# Editing a nanobody against a CDI immunity protein

An aspartate on a helix of the target, a CDI immunity protein domain-containing protein, is cupped by the starting nanobody's CDR2 loop. Nearby lie hydrophobic strand residues and further acidic side chains.

Target sequence: MYIEKKLNFRQFIFDASRGLGCVVSEGLEYVLDNDIDDPNEFDNVTFIIGGHESSTLRPQKFVELMQVVSDSYIREYPRDKEFINQSMNMLKKRYQHFNCGE

Starting nanobody: QVQLVESGGGSVQAGGSLRLSCAASGSISSILLAGWYRQAPGKQRELVAAIFSKGRANYADFVKGRFTISRDNAKNTVYLQMNSLKPEDTAVYYCKALIRLSYDSGPLYPYWGQGTQVTVSS

The predicted pose of the binder on its target:
Amino acid sequence: MYIEKKLNFRQFIFDASRGLGCVVSEGLEYVLDNDIDDPNEFDNVTFIIGGHESSTLRPQKFVELMQVVSDSYIREYPRDKEFINQSMNMLKKRYQHFNCGE
Amino acid sequence: QVQLVESGGGSVQAGGSLRLSCAASGSISSILLAGWYRQAPGKQRELVAAIFSKGRANYADFVKGRFTISRDNAKNTVYLQMNSLKPEDTAVYYCKALIRLSYDSGPLYPYWGQGTQVTVSS
């Protein structure tokens, strides 16, 4: 849970669309490509789960996760719909090249 | 093996300053994310500040410009400059870092220091 304050998903999705990760609390931290000094070190999105565990997602799976969270957010805060959709479109474009082509 | 060692804690009067250091040792390729957390007695551990490898920093709202996080990648060290300290800043301060090892391309894990006590008296 964010530090005594409401979860600010609006800011999180905007930052993600620019390749910037998030540090909210001990249990919600992730690193994206524009956080990393050497771009060759970015291969997967790394989440830190609790104090001692991590998990990774391929960038396309991260985009899918953020779409699910965005849809839930828009349902609760419909006035942010256009902003969230714009951010999601930029995020999809940012990682679109992770397709396994034919 | 990786160790995070905090230093720079201690006792200071309100309004004073302290500088915490967190030195990472071991076969380290890079520190992708590092931060400081604190825990006062009877309270949950909370984020104070974090810094990504490119230098982007994030601060908890209660910091209000009083603390500055920085890093020295050549020394694998992360710093927290704490100014205008208040008695409510009294806590054990922990360093946490997401570290890529030189010889390991596997999953990244966060590492924690053992903590350093900061005590601010009025």

That aspartate is target D35. Residues belong to the nanobody unless marked as the target's, and numbering runs sequentially along each chain, not by an antibody scheme. All structures and outcomes here are computed predictions, not measurements. Each variant is made from, and compared with, the best design so far, called the template.

## R56K and R100K

Problem: In CDR2, R56 forms a salt bridge with target D35 and contacts target L20 and G21. In CDR3, R100 hydrogen-bonds to the backbone of target E41. How do lysines compare?

Solution: They bring a large predicted loss. K56 pairs with target D15 instead of D35, and K100 merely rests against target E41. Charge is conserved, so arginine's reach and hydrogen-bonding geometry probably matter at one or both positions.

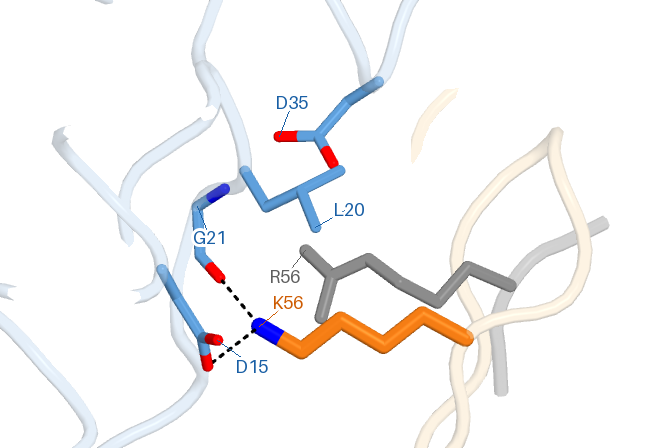
R56K near target D15, L20, G21 and D35, with the old side chain gray, the new one orange and target residues blue. The close-ups each come from a single predicted structure, whose polar contacts are dashed; only those that persist from model to model count as bonds in the text.

## S29N and R56G

Problem: S29 in CDR1 grazes target E41, while R56 pairs with target D35. What follows from asparagine and glycine?

Solution: The variant comes out far behind in the prediction, with no reliable placement on the target. Glycine cannot form the salt bridge, a plausible cause, though S29N may contribute.

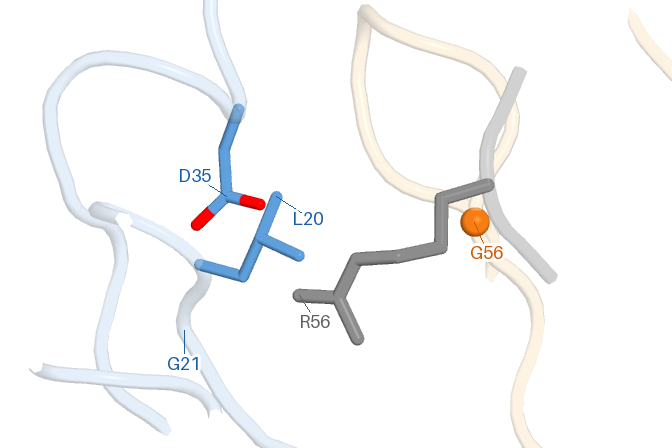
R56G beside target L20, G21 and D35.

## F52S, S53G and L98F

Problem: In CDR2, F52 lies against target V23, V31 and D35, and S53 hydrogen-bonds to the target backbone at D35 and D37. L98 in CDR3 touches target T46 and I48. What if the first two shrink and the third grows?

Solution: The modelled interface deteriorates sharply. No dependable pose emerges, so lost CDR2 contacts and crowding by F98 remain only possible explanations.

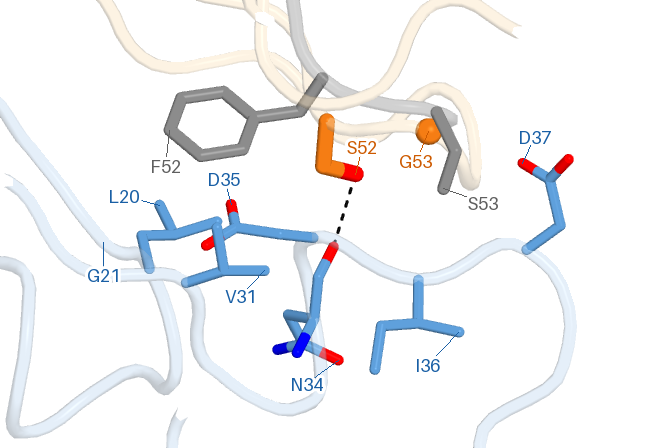
F52S and S53G near target V31, D35 and D37.

## F52V, K96P and Y109N

Problem: F52 covers target V23, V31 and D35. In CDR3, K96 forms a salt bridge with target E29, and Y109 brushes target H52 and S54. How does this variant fare?

Solution: It is predicted to bind worse. V52 misses target V23 and P96 cannot pair with target E29, which probably outweighs a new hydrogen bond from N109 to target S54.

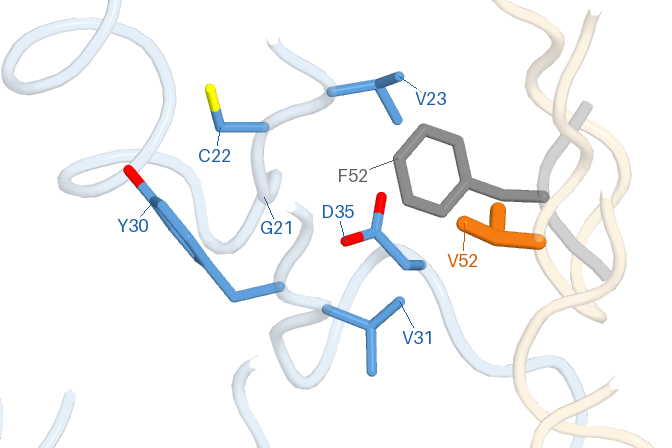
F52V with target V23, V31 and D35.

## S102P and P110L

Problem: Within CDR3, S102 has no stable target contact, while P110 sits against target I48 and H52. What does adding one proline and removing another do?

Solution: The prediction is essentially unchanged, and the template stays. P102 finds no steady partner and L110 meets the same residues as proline did, so the edits appear to add little.

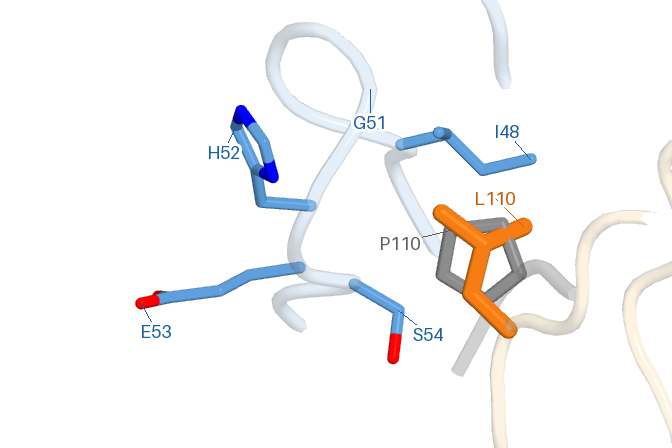
P110L beside target I48 and H52.

## S29L and R100G

Problem: S29 lightly touches target E41, whose backbone accepts a hydrogen bond from R100. What happens with leucine and glycine here?

Solution: The result is a predicted loss. Neither new residue holds a contact, and S30 also loses its hydrogen bond to target E41, suggesting a looser grip on this acidic edge.

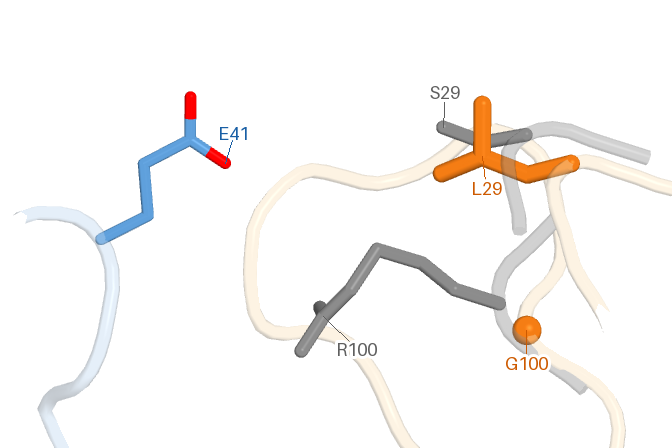
R100G and S29L with target E41.

## L33D, K96R and R100F

Problem: L33 in CDR1 rests on target V23 and V31, K96 pairs with target E29, and R100 bonds to the backbone of target E41. How does the interface respond?

Solution: It deteriorates greatly in the prediction, leaving the pose uncertain. Burying aspartate against valines is a likely cost, but the edits cannot be separated.

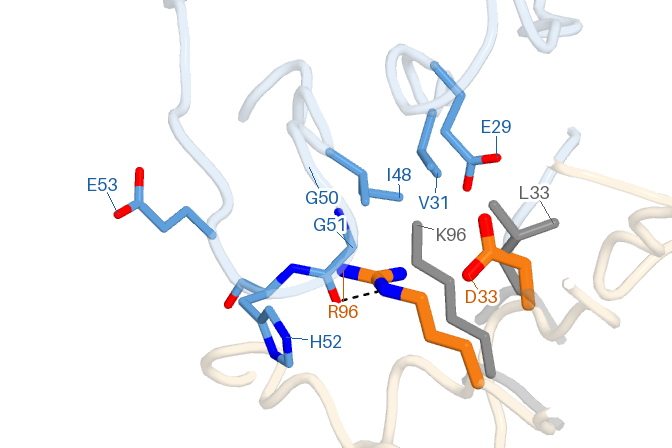
K96R and L33D near target E29, V31 and I48.

## S29N, F52H and Y109P

Problem: S29 skims target E41, Y109 skims target H52 and S54, and F52 presses on target V23, V31 and D35. Where does this combination land?

Solution: It lands far behind in the prediction. N29 and P109 make little or no contact, and the new histidine keeps only target D35. Its smaller, more polar ring probably suits the valines poorly.

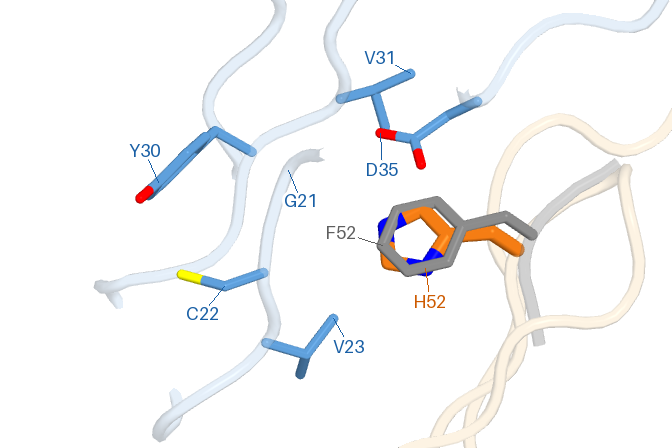
F52H beside target V23, V31 and D35.

## F52G, S53E and L98F

Problem: F52 contacts target V23, V31 and D35, S53 bonds to the target backbone at D35 and D37, and L98 meets target T46 and I48. What do these replacements bring?

Solution: A large predicted loss follows, without a trustworthy pose. Glycine removes the ring, and glutamate may be repelled by the target's aspartates.

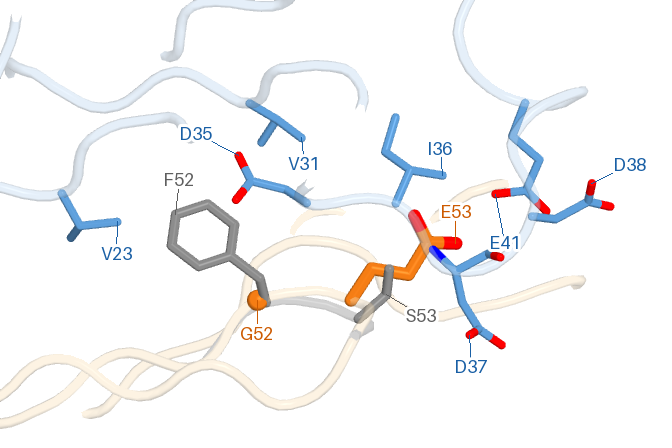
F52G and S53E, overlaid on the template's pose, near target V23, V31, D35 and D37.

## S53M and S105P

Problem: S53 hydrogen-bonds to the target backbone at D35 and D37, while S105 in CDR3 has no lasting contact. How do methionine and proline fare?

Solution: The variant is predicted to bind better and becomes the template. M53 lies against target I36 and D37, so nonpolar packing may more than repay the lost hydrogen bonds. P105 has no steady contact but could help by stiffening its loop.

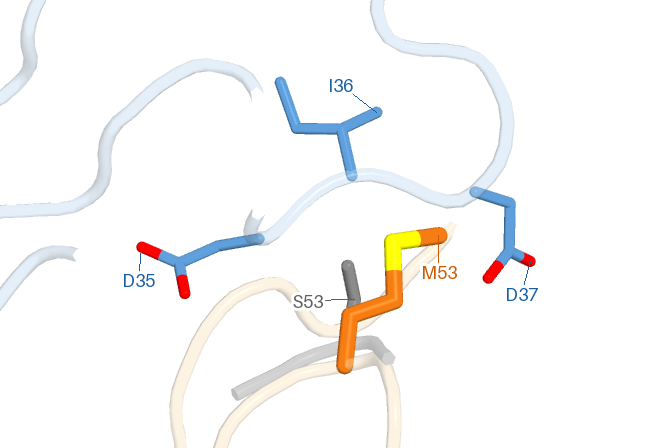
S53M with target D35, I36 and D37.

## L32A, K96Y and G106N

Problem: L32 in CDR1 just reaches target V31. K96 pairs with target E29 and bonds to the backbone of target E26, while G106 in CDR3 lacks a steady partner. What is the effect of changing them together?

Solution: The modelled interface improves, and all three edits are carried forward. Y96 hydrogen-bonds to target E29 and touches target I48, N106 engages target D43 and the backbone of target E41, and A32 meets target V31. The pose shifts, bringing S29 and S30 to target D37, while framework R45 loses its salt bridge with target E26. The gain may belong to this whole rearrangement.

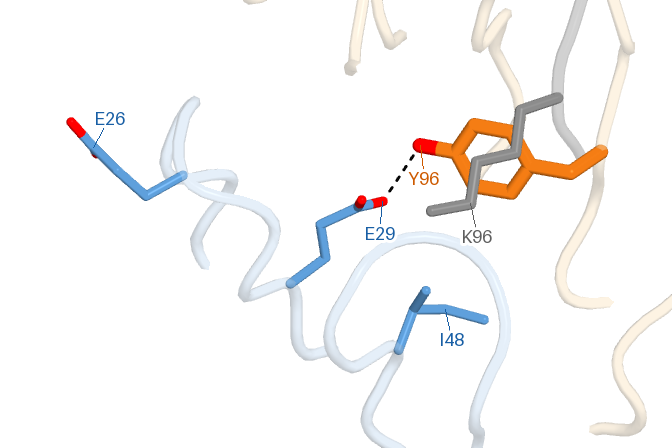
K96Y near target E26, E29 and I48.

## S29D, F52N and R100P

Problem: S29 now hydrogen-bonds to target D37, F52 covers target G21, C22, V23 and D35, and R100 forms salt bridges with target D37 and E41. What do these edits do?

Solution: Predicted binding is far worse, and no convincing pose is found. Adding negative charge and removing arginine probably both suit this acidic patch poorly, and the aromatic ring is gone too.

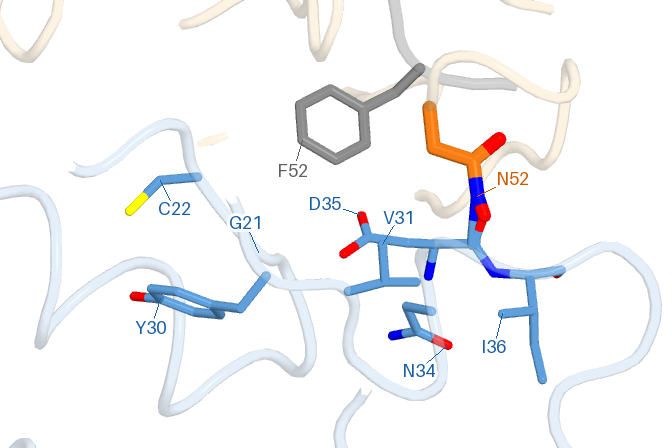
F52N beside target G21, C22 and D35.

## S29K and N106Y

Problem: S29 bonds to target D37, while N106 touches target D43 and bonds to the backbone of target E41. How do longer side chains compare?

Solution: They come out about level in the prediction and are not kept. K29 only grazes target D37 and E41, while Y106 rests on target D43 and N44, perhaps offsetting the lost hydrogen bonds.

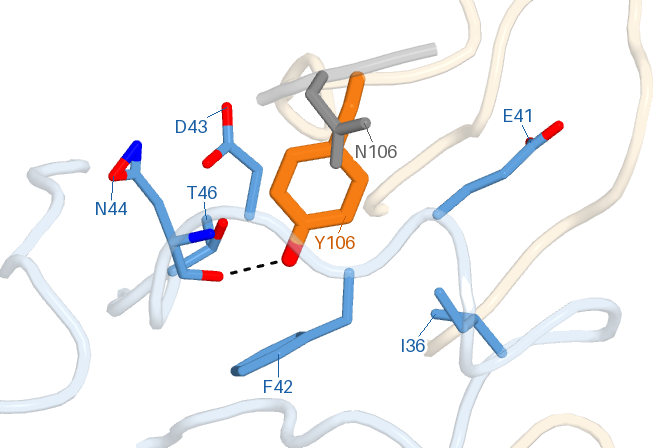
N106Y with target E41, D43 and N44.

## S29R and P110L

Problem: S29 hydrogen-bonds to target D37, and P110 now sits against target S54. What happens with arginine and leucine?

Solution: There is a predicted gain, making this the template. R29 lies along target D37 and forms a salt bridge with target E41, while L110 spans target I48, E53 and S54. P110L made little difference alongside S102P, but the pose has since moved, so either edit may contribute.

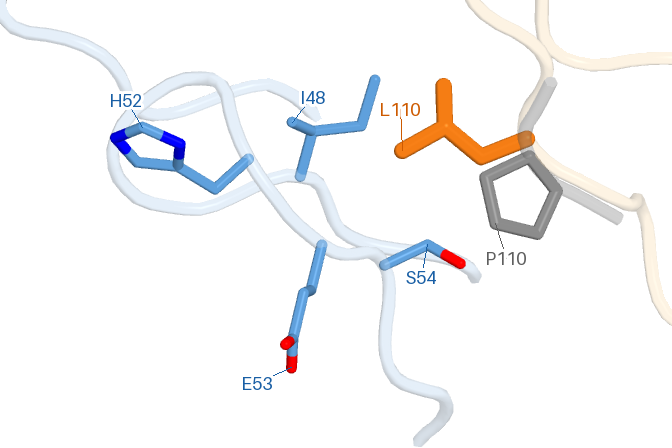
P110L near target I48, E53 and S54.

## R29Y and F52E

Problem: R29 runs along target D37 and pairs with target E41, while F52 rests on target G21, C22, V23 and D35. What comes of placing tyrosine and glutamate here?

Solution: The variant is predicted to bind far worse and settles into no reliable pose. Glutamate would put a negative charge beside target D35 and against nonpolar target V23, and tyrosine cannot keep the salt bridge to target E41. Either could account for the loss.

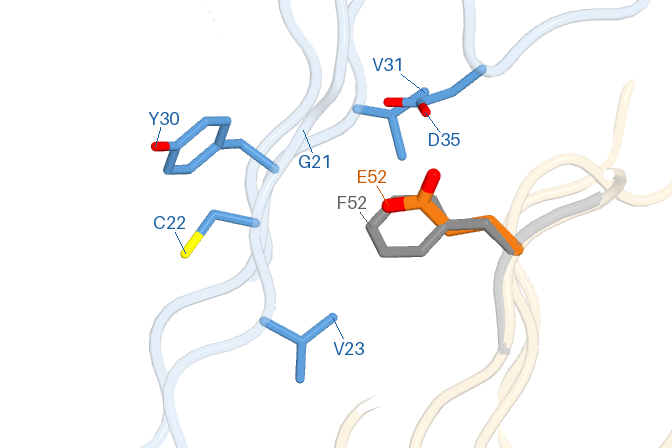
F52E, overlaid on the template's pose, near target G21, C22, V23 and D35.

## A32L and P105S

Problem: A32 makes only glancing contact with target V31, D35 and I36, and P105 has no regular partner. What does restoring the starting residues do?

Solution: It causes a large predicted loss. L32 meets target I36, but S30 lets go of target D37 and R100 of target I36. Leucine's bulk may obstruct the shifted pose, and serine may loosen CDR3.

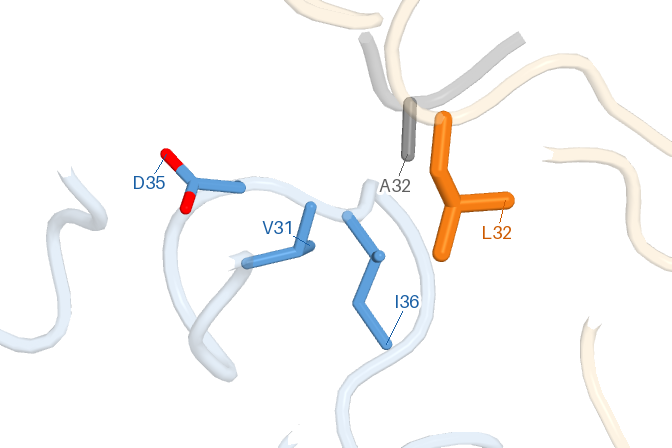
A32L beside target V31, D35 and I36.

## F52V and R100T

Problem: F52 spans target G21, C22, V23 and D35. R100 lies against target I36 and forms salt bridges with target D37 and E41. How do two short, branched side chains compare?

Solution: The modelled interface deteriorates steeply. V52 scarcely reaches target D35, T100 holds no contact, and R56 switches its salt bridge from target D35 to target D15. Both new side chains are probably too short for their sites, and threonine offers the acids no opposite charge.

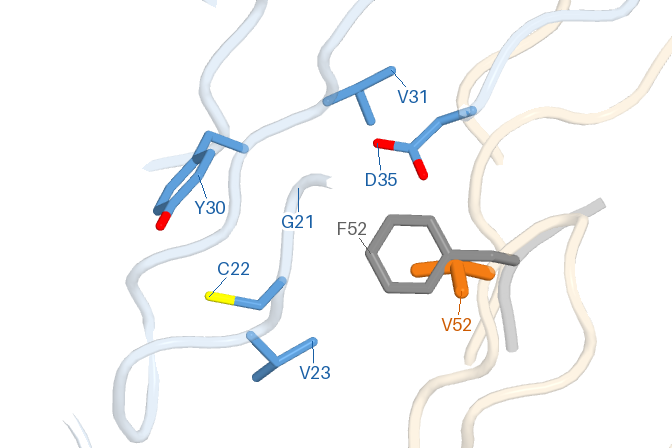
F52V with target G21, C22, V23 and D35.

## S30N and L108W

Problem: S30 in CDR1 hydrogen-bonds to target D37, and L108 in CDR3 sits on target V31 and T46. What happens when both grow?

Solution: The variant comes out behind in the prediction. N30 bonds to target E41 instead, and W108 lies against target I36 and E41. R100 loses its salt bridge with target D37 and N106 its backbone hydrogen bond to target E41, suggesting that the larger residues crowd their neighbors.

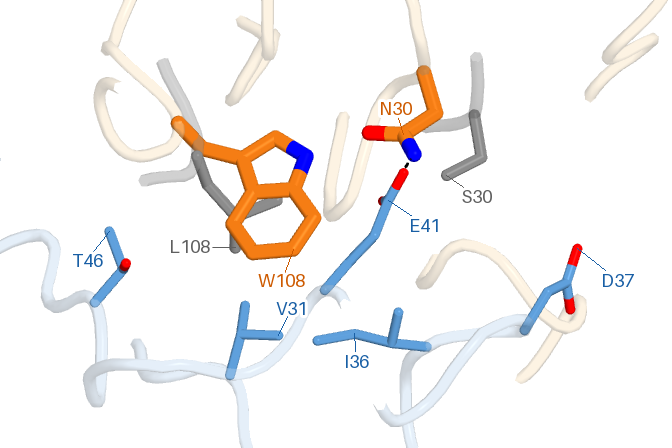
L108W and S30N near target V31, I36, D37, E41 and T46.

## What the target wants from a binder

The best design overall is the template reached with S29R and P110L. It carries S29R, L32A, S53M, K96Y, S105P, G106N and P110L, has a confidently modelled interface, and is predicted to bind far better than the starting nanobody.

Final nanobody: QVQLVESGGGSVQAGGSLRLSCAASGSIRSIALAGWYRQAPGKQRELVAAIFMKGRANYADFVKGRFTISRDNAKNTVYLQMNSLKPEDTAVYYCYALIRLSYDPNPLYLYWGQGTQVTVSS

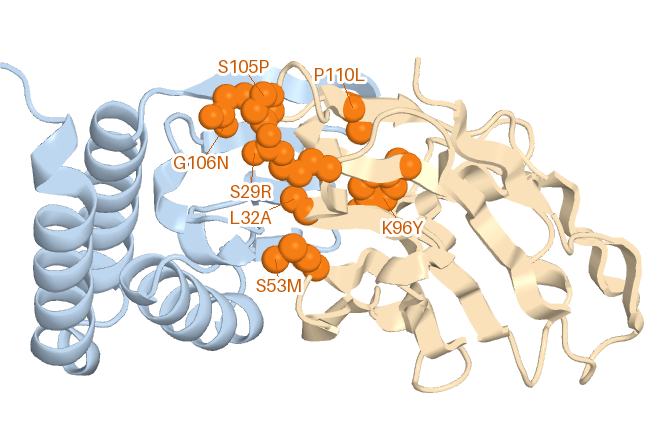
The final complex, with the target pale blue, the nanobody pale orange and the side chains that differ from the start as orange spheres.

Every variant combines edits, so preferences at single positions are inferences. At the center, the predictions favor phenylalanine at 52 over target V23 and D35, with arginine at 56 to pair with that aspartate. Nonpolar side chains cover the target's strands: L33 on target V23 and V31, L108 on target V31 and T46, and L98 and L110 on target I48. Tyrosine at 96 joins this packing while hydrogen-bonding to target E29, and methionine at 53 covers target I36.

At the acidic edge formed by target D37 and E41, the predictions favor arginines at 29 and 100, supported by compact hydrogen-bonding residues, S30 and N106. They also favor the combination of a small alanine at 32 and proline at 105, although neither makes much direct contact.

They disfavor variants with a smaller or polar residue at 52, the loss of arginine at 56 or 100, or added bulk at 30 and 108 together. Acidic residues at 29, 33, 52 or 53, facing the target's own acids or its valines, appear only in variants with large predicted losses and are best avoided.